The binder covered a surface made of one helix, the neighbouring strand and the loops around them, where leucine, alanine and proline lay among several arginines. The target was a response regulator receiver domain-containing protein from Roseobacteraceae. All structures and effects on binding here were computed rather than measured, and may be mistaken.

Target sequence: MTEPNVVIVEDEALLALDLEDICRECGCRVLGTATSAAEARRKFADLDPMVLITDMELADGSDGVEVTETLRRSHPGIGVIFLAATTSSEKLRRIAGSGPDRLLRKPLRVSDLRDALAALTR

Starting minibinder, 87 residues: NLSDEEVKEVIEEWLEEADDIIDRMEARVESEDATDEDWRDLFDYLNGGVTLLMILAAIEAGEPYSYQAFEDAHQTTEEAVEALENN

Predicted complex (target, then binder):
């Protein structure tokens, strides 16, 4: 069993800390956090993440699909978990186009994240 | 098994209903009396739906997909809708 290396993209600081804590409780190693697609590109370039957890809605107007596309250029096999505050068929189509592994609805339930991480690391 | 065109039609029909179902499920989980089942139904519907939409994209691109993944995802979304309708 491999301890998953995880990176997190979330611009709400308290939620980012909560995500880190949940990931560590689930046996994951958190390599770092970022608040935007641009920061993720810069900060994660030299890291080796197995899993990306990204908010679908980011304060700078970028979204989790942009983050995913950015990271998949350097990490094509990365597993992706999206977090969304609201959903719609249009958002699901955009998410599906990125080839995600899981979509979780906020407010986040620990069990849902644990199950998603387990599925991605099997 | 359904043909690729028939699978595509099933997914497109599912998509026509998706916004109404999502709105109703989100209202349920945002209510003060939301249950764990309400959250599970929303989770199942959304993730099953993403799988269906990935399969639709594969069909449109002429790429292979798993028929079993289609059946499983579609059944999952139908069970979530059935649960919504029984409440």
């Amino acid at each position: 069993m491999t301890e998953p290396n995880v990176v997190i993209v979330e611009d709400e600081a308290l939620l980012a800390l909560d995500l880190e804590d949940i990931c560590r409780e689930c046996g994951c190693r958190v390599l770092g956090t970022a608040t935007s697609a641009a920061e993720a590109r810069r900060k994660f370039a030299d890291l080796d993440p197995m899993v990306l957890i990204t908010d679908m809605e980011l304060a700078d107007g970028s979204d989790g699909v942009e983050v995913t596309e950015t990271l998949r250029r350097s990490h094509p096999g990365i597993g992706v978990i999206f977090l969304a505050a609201t959903t719609s068929s249009e958002k699901l189509r955009r998410i599906a186009g990125s080839g995600p592994d899981r979509l979780l609805r906020k407010p986040l339930r620990v069990s849902d994240l644990r199950d998603a991480l387990a599925a991605l690391t099997r | 098994n359904l043909s690729d065109e028939e699978v595509k039609e099933v997914i497109e029909e599912w998509l026509e209903e998706a916004d109404d179902i999502i709105d109703r499920m989100e209202a349920r989980v945002e209510s003060e009396d939301a249950t764990d089942e309400d959250w599970r139904d929303l989770f199942d519907y959304l993730n099953g739906g993403v799988t269906l939409l990935m399969i639709l994209a594969a069909i449109e691109a002429g790429e292979p997909y798993s028929y079993q993944a289609f059946e499983d995802a579609h059944q999952t979304t139908e069970e979530a809708v059935e649960a919504l309708e029984n409440n």

The binder's first helix ran past target Thr87, Ser88 and Ser89. Its second helix stretched from target Arg109, across the strand at Leu103 to Arg105, to the helix carrying Leu92 and Ala96. Each candidate was made from the best design so far, the incumbent, and compared with it.

L42F probably made no difference to binding. In the second helix, Leu42 had rested against target Arg105, whereas the phenylalanine only grazed target Ala85. Nearby gains and losses may have cancelled: binder Phe43 gained packing on the target strand, while binder Glu26 lost a hydrogen bond to target Thr87. The starting design stayed.

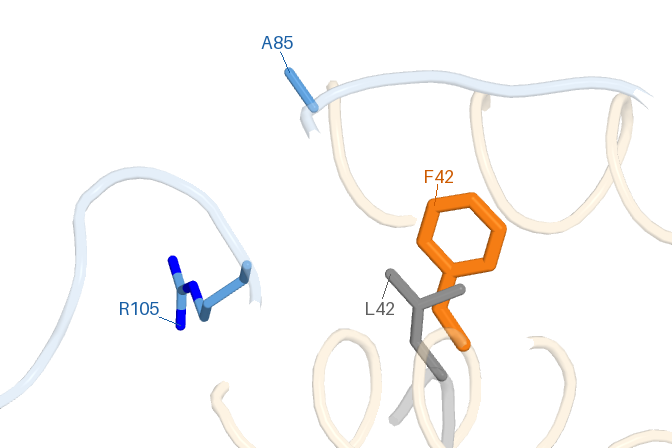
L42F, with the old side chain in gray, the new one in orange, and target Ala85 and Arg105 in blue. Throughout, dashed lines are the polar contacts of just the one model drawn; the text goes by what most predictions agree on, which may be fewer bonds.

Flagging L46K with N47R — probably far looser than the incumbent. Binder Leu46 had lain against target Thr87 and Leu92, and binder Asn47 had hydrogen-bonded to the backbone of target Leu103. This candidate could not be placed reliably on the target. Two added positive charges plausibly suited the arginine-bearing surface poorly, but neither edit could be blamed alone.

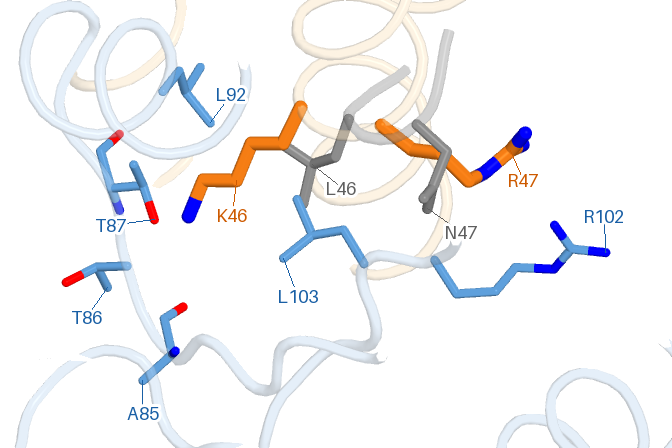
L46K and N47R, with target Thr87, Leu92, Arg102 and Leu103.

Logged G48A with Y65F. Predicted affinity for the target: maintained. Neither binder position, 48 in the second helix or 65 in a loop, made lasting contact with the target before or after, which probably explained the tolerance. Neither edit was kept.

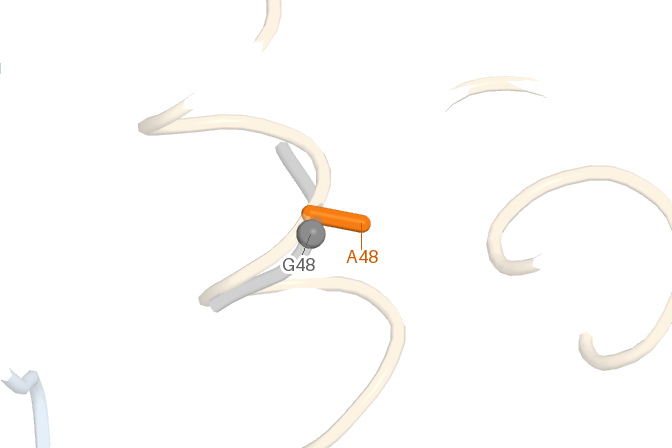
G48A, with no target residue near enough to be drawn.

Following D36E, the binder was predicted to hold the target about as tightly as the incumbent. Aspartate and glutamate both formed a salt bridge from the second helix to target Arg109, whose flexible side chain presumably accommodated the extra length. Asp36 stayed.

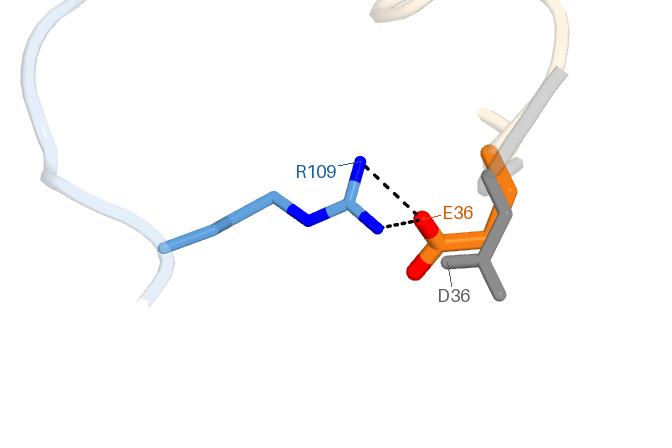
D36E beside target Arg109.

V50I with L52F probably impaired binding. Binder Val50 had sat against target Ala96 and Pro100, and isoleucine reached Leu92 and Leu103 as well. Binder position 52, on the same helix, had no consistent target contact in either form. The added contacts did not explain the loss, and either edit could have caused it.

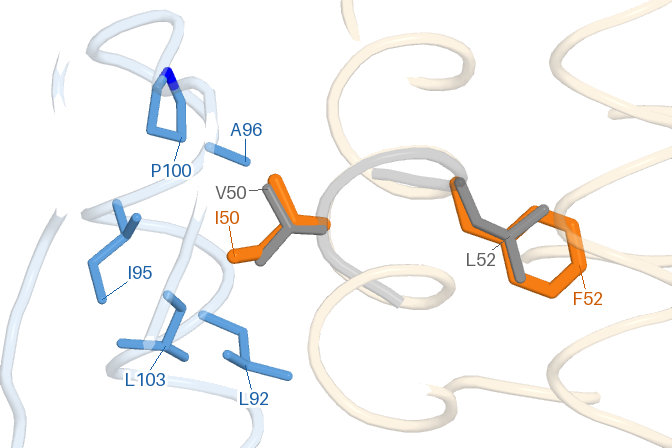
V50I and L52F, with target Leu92, Ile95, Ala96, Pro100 and Leu103.

Flagging A18G — probably looser than the incumbent. Ala18, in the binder's first helix, had just brushed target Ser89, and glycine gave up that touch. Glycine also favors helices much less than alanine does, so a less stable helix beside the interface was a plausible cause.

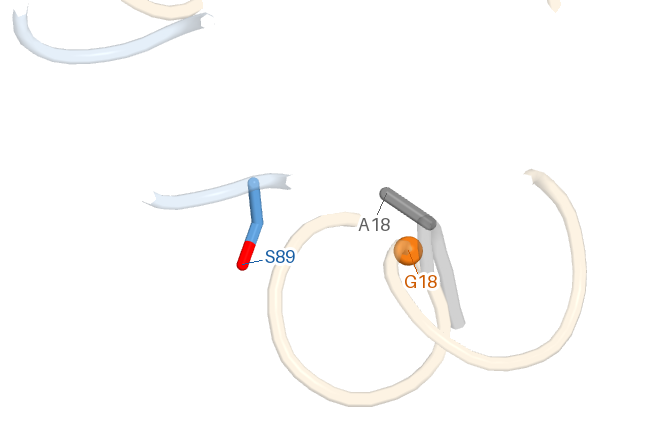
A18G near target Ser89.

Logged L42F with A57F. Predicted affinity for the target: improved. Binder Ala57 had made no stable contact, but Phe57 reached from the second helix onto target Ala96 and Gly97, small residues that leave room for a ring. Binder Phe42 behaved as it had alone, when it made no apparent difference, so the gain probably came from A57F, at least in this pairing. Both edits entered the new incumbent.

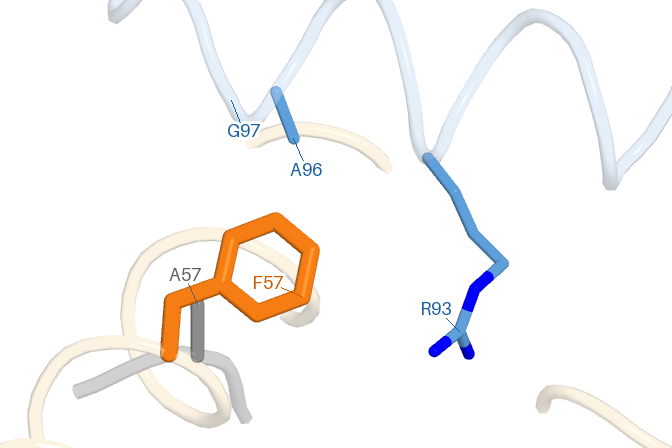
A57F with target Arg93, Ala96 and Gly97.

Following D19N, the binder was expected to bind much less tightly. Asp19, in the first helix, had hydrogen-bonded to both the backbone and side chain of target Ser89. Asparagine kept those bonds, though it no longer packed against the serine, a small change for so large a loss. Charge may have mattered: Ser89 lay at the start of a target helix, where a carboxylate is generally a better partner than a neutral amide.

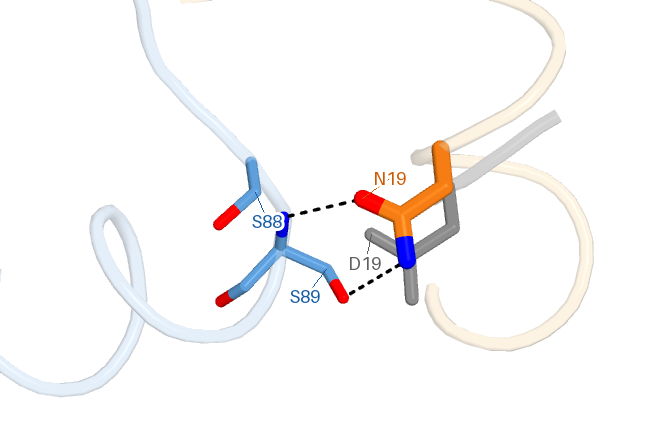
D19N beside target Ser88 and Ser89.

E26L probably impaired binding severely. Further along the first helix, Glu26 had pressed against target Thr86 and hydrogen-bonded to the backbone of Thr87. Leucine could not make that bond and only skimmed target Ala85 and Thr86. This target loop appeared to need a polar partner.

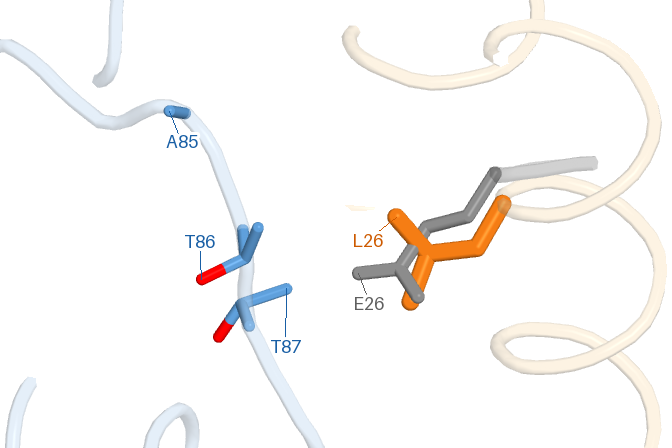
E26L with target Ala85, Thr86 and Thr87.

Flagging F43Q — probably tighter than the incumbent. Phe43, in the second helix, had lain across target Leu103, Leu104 and Arg105. Glutamine still packed against the latter two and added hydrogen bonds to the backbone of Leu103 and Arg105. An amide can both donate and accept, which likely suited the exposed strand edge. Binder Glu26 also regained a hydrogen bond to target Thr87 and its salt bridge with Arg105. This candidate became the incumbent.

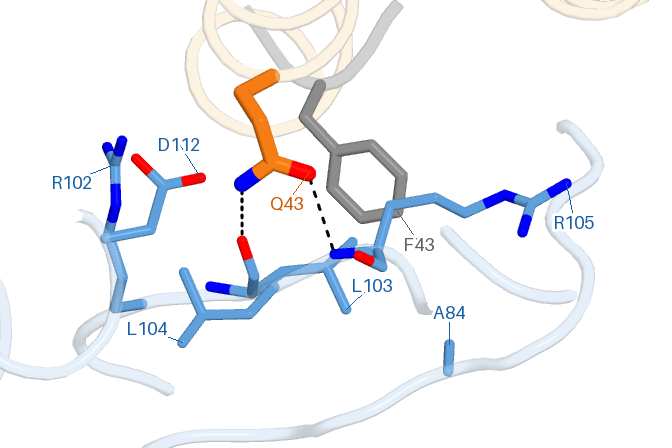
F43Q with target Arg102, Leu103, Leu104 and Arg105.

Logged L15I with L46R. Modelled affinity for the target: greatly worsened. In the first helix, Leu15 had leaned on target Arg93, which isoleucine scarcely reached. Binder Arg46 gained a hydrogen bond to target Thr87 and contact with Leu103, but gave up the leucine's contact with Leu92. Binder Glu26 meanwhile lost its salt bridge to target Arg105. Both candidates with a positive charge at position 46 had fared badly, suggesting a preference for a nonpolar residue, although each carried a second edit.

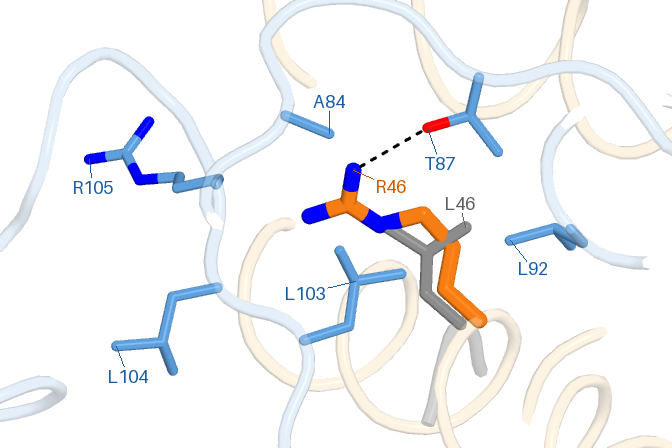
L46R among target Thr87, Leu92, Leu103 and Arg105.

Following E26P, the binder was predicted to bind less tightly. Proline lost the glutamate's hydrogen bond to target Thr87 and salt bridge to Arg105, and may have strained the first helix. Binder Gln43 also lost its bond to target Leu103. New links from binder Glu30 to target Arg105, and from binder Trp39 to target Asp112, may have softened the loss.

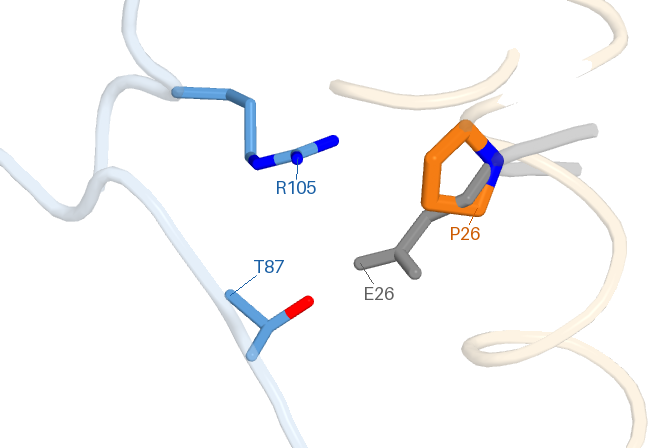
E26P with target Thr87 and Arg105.

M54W probably weakened binding. Met54, in the second helix, had fitted against target Ala96 and Gly99, while tryptophan kept only Gly99, and neighbouring contacts shifted. The rigid indole may have followed this turn of the target less well than the flexible methionine.

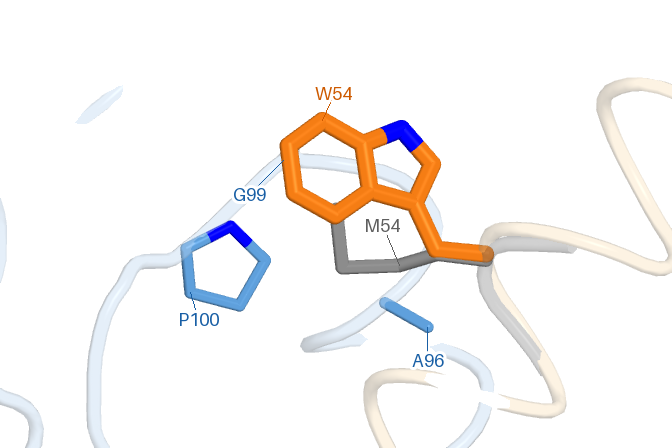
M54W with target Ala96, Gly99 and Pro100.

Flagging Q43Y — probably much looser than the incumbent. Tyrosine retained packing on target Leu104 and Arg105 and a bond to the Arg105 backbone, and it reached Asp112. However, the bond to the Leu103 backbone disappeared, and binder Trp39 came away from target Pro107. Both aromatic residues at position 43 had fared worse than glutamine, suggesting that its slim amide matched the strand better.

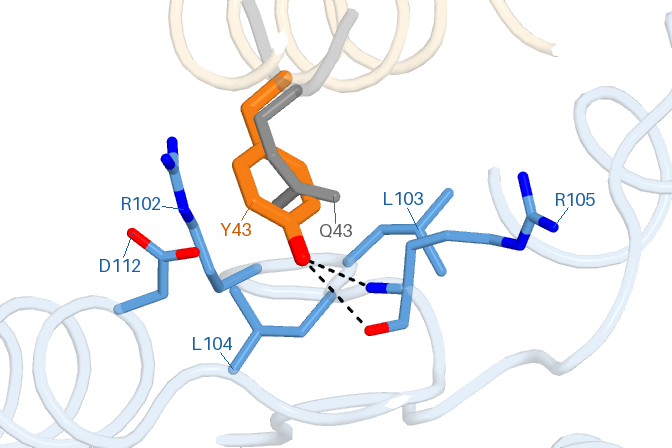
Q43Y with target Leu103, Leu104, Arg105 and Asp112.

Logged F57N with A61G. Computed affinity for the target: maintained. Binder Phe57 had covered target Arg93, Ala96 and Gly97, whereas asparagine made only glancing contact with the latter two. Binder position 61, further along that helix, had no steady contact either way. The contacts did not explain why losing the ring cost so little, and the result cast doubt on any strict need for an aromatic there. The incumbent kept Phe57 and Ala61.

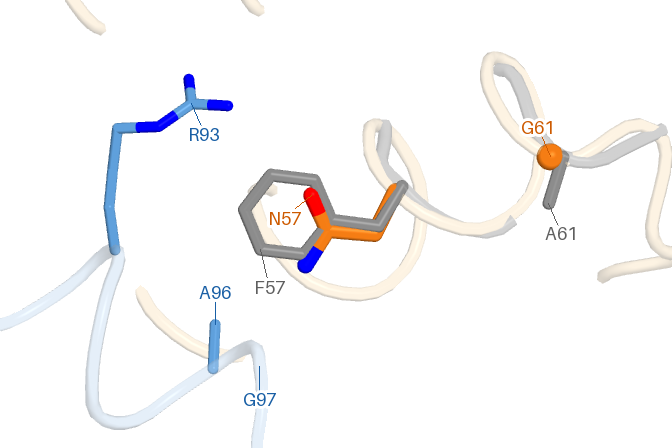
F57N and A61G, with target Arg93, Ala96 and Gly97.

Following R40K with L53K, both in the second helix, the binder was expected to bind far less tightly. Lys40 lost the arginine's faint contact with target Arg109. Lys53 still lay against target Leu92 and Arg93, as the leucine had, but binder Leu15 and Phe57 both lost contact with Arg93. Repulsion between Lys53 and that arginine was a reasonable explanation, though the edits were not tested separately.

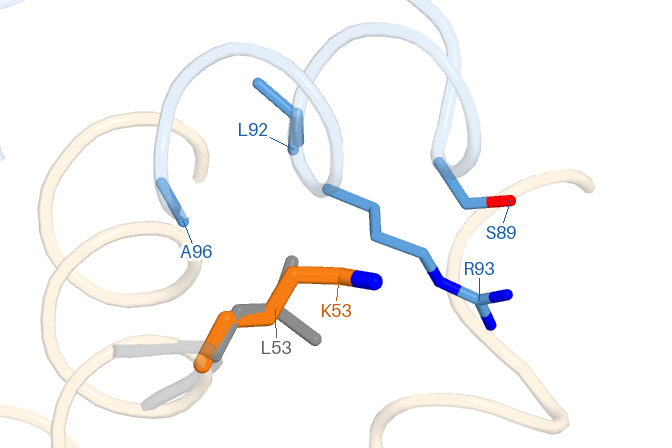
L53K with target Ser89, Leu92, Arg93 and Ala96.

V50L probably left binding unchanged. Where valine had met target Ala96 and Pro100, leucine met Leu92, Ile95, Ala96 and Leu103. As in the candidate carrying isoleucine here, touching more of this nonpolar patch brought no predicted gain. Binder Val50 stayed.

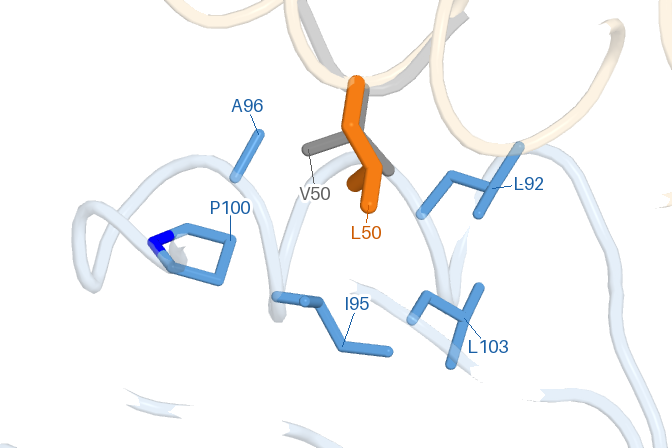
V50L with target Leu92, Ile95, Ala96, Pro100 and Leu103.

The best design overall carried L42F, F43Q and A57F. It was predicted to bind far better than the starting design, and its interface was modelled with confidence.

Final sequence: NLSDEEVKEVIEEWLEEADDIIDRMEARVESEDATDEDWRDFQDYLNGGVTLLMILFAIEAGEPYSYQAFEDAHQTTEEAVEALENN

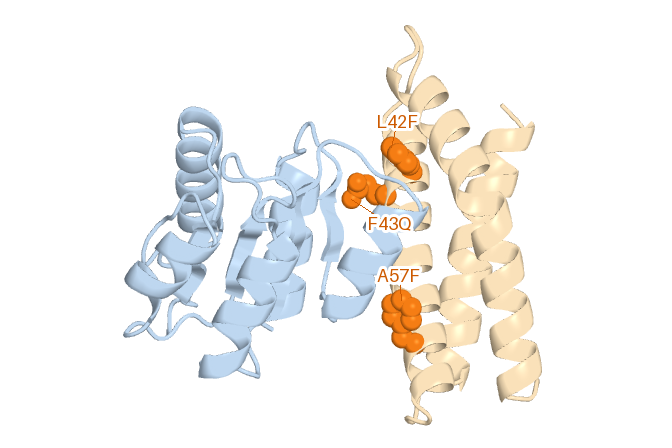
The whole final complex, with the target in pale blue, the binder in pale orange, and the side chains changed by L42F, F43Q and A57F as orange spheres.

Against this target, the predictions favored polar anchors around a nonpolar centre. The best-supported anchors were binder Asp19 at target Ser89, binder Glu26 between target Thr87 and Arg105, and binder Gln43 on the backbone of target Leu103 and Arg105. Binder Asn47 supplied another amide to that strand, and either acid served at position 36, opposite target Arg109.

Over the target helix and its flanking loops, the predictions favored keeping the binder's Leu46, Leu53 and flexible Met54, with valine or leucine at position 50. Position 57 appeared to benefit from something larger than alanine, though not necessarily a ring, and position 42 accepted leucine or phenylalanine. The predictions argued against removing the acids at binder positions 19 and 26, an aromatic at 43, tryptophan at 54 and glycine at 18. On the weaker evidence of paired edits, they also disfavored positive charge at 46, 47 or 53, close to the target's arginines.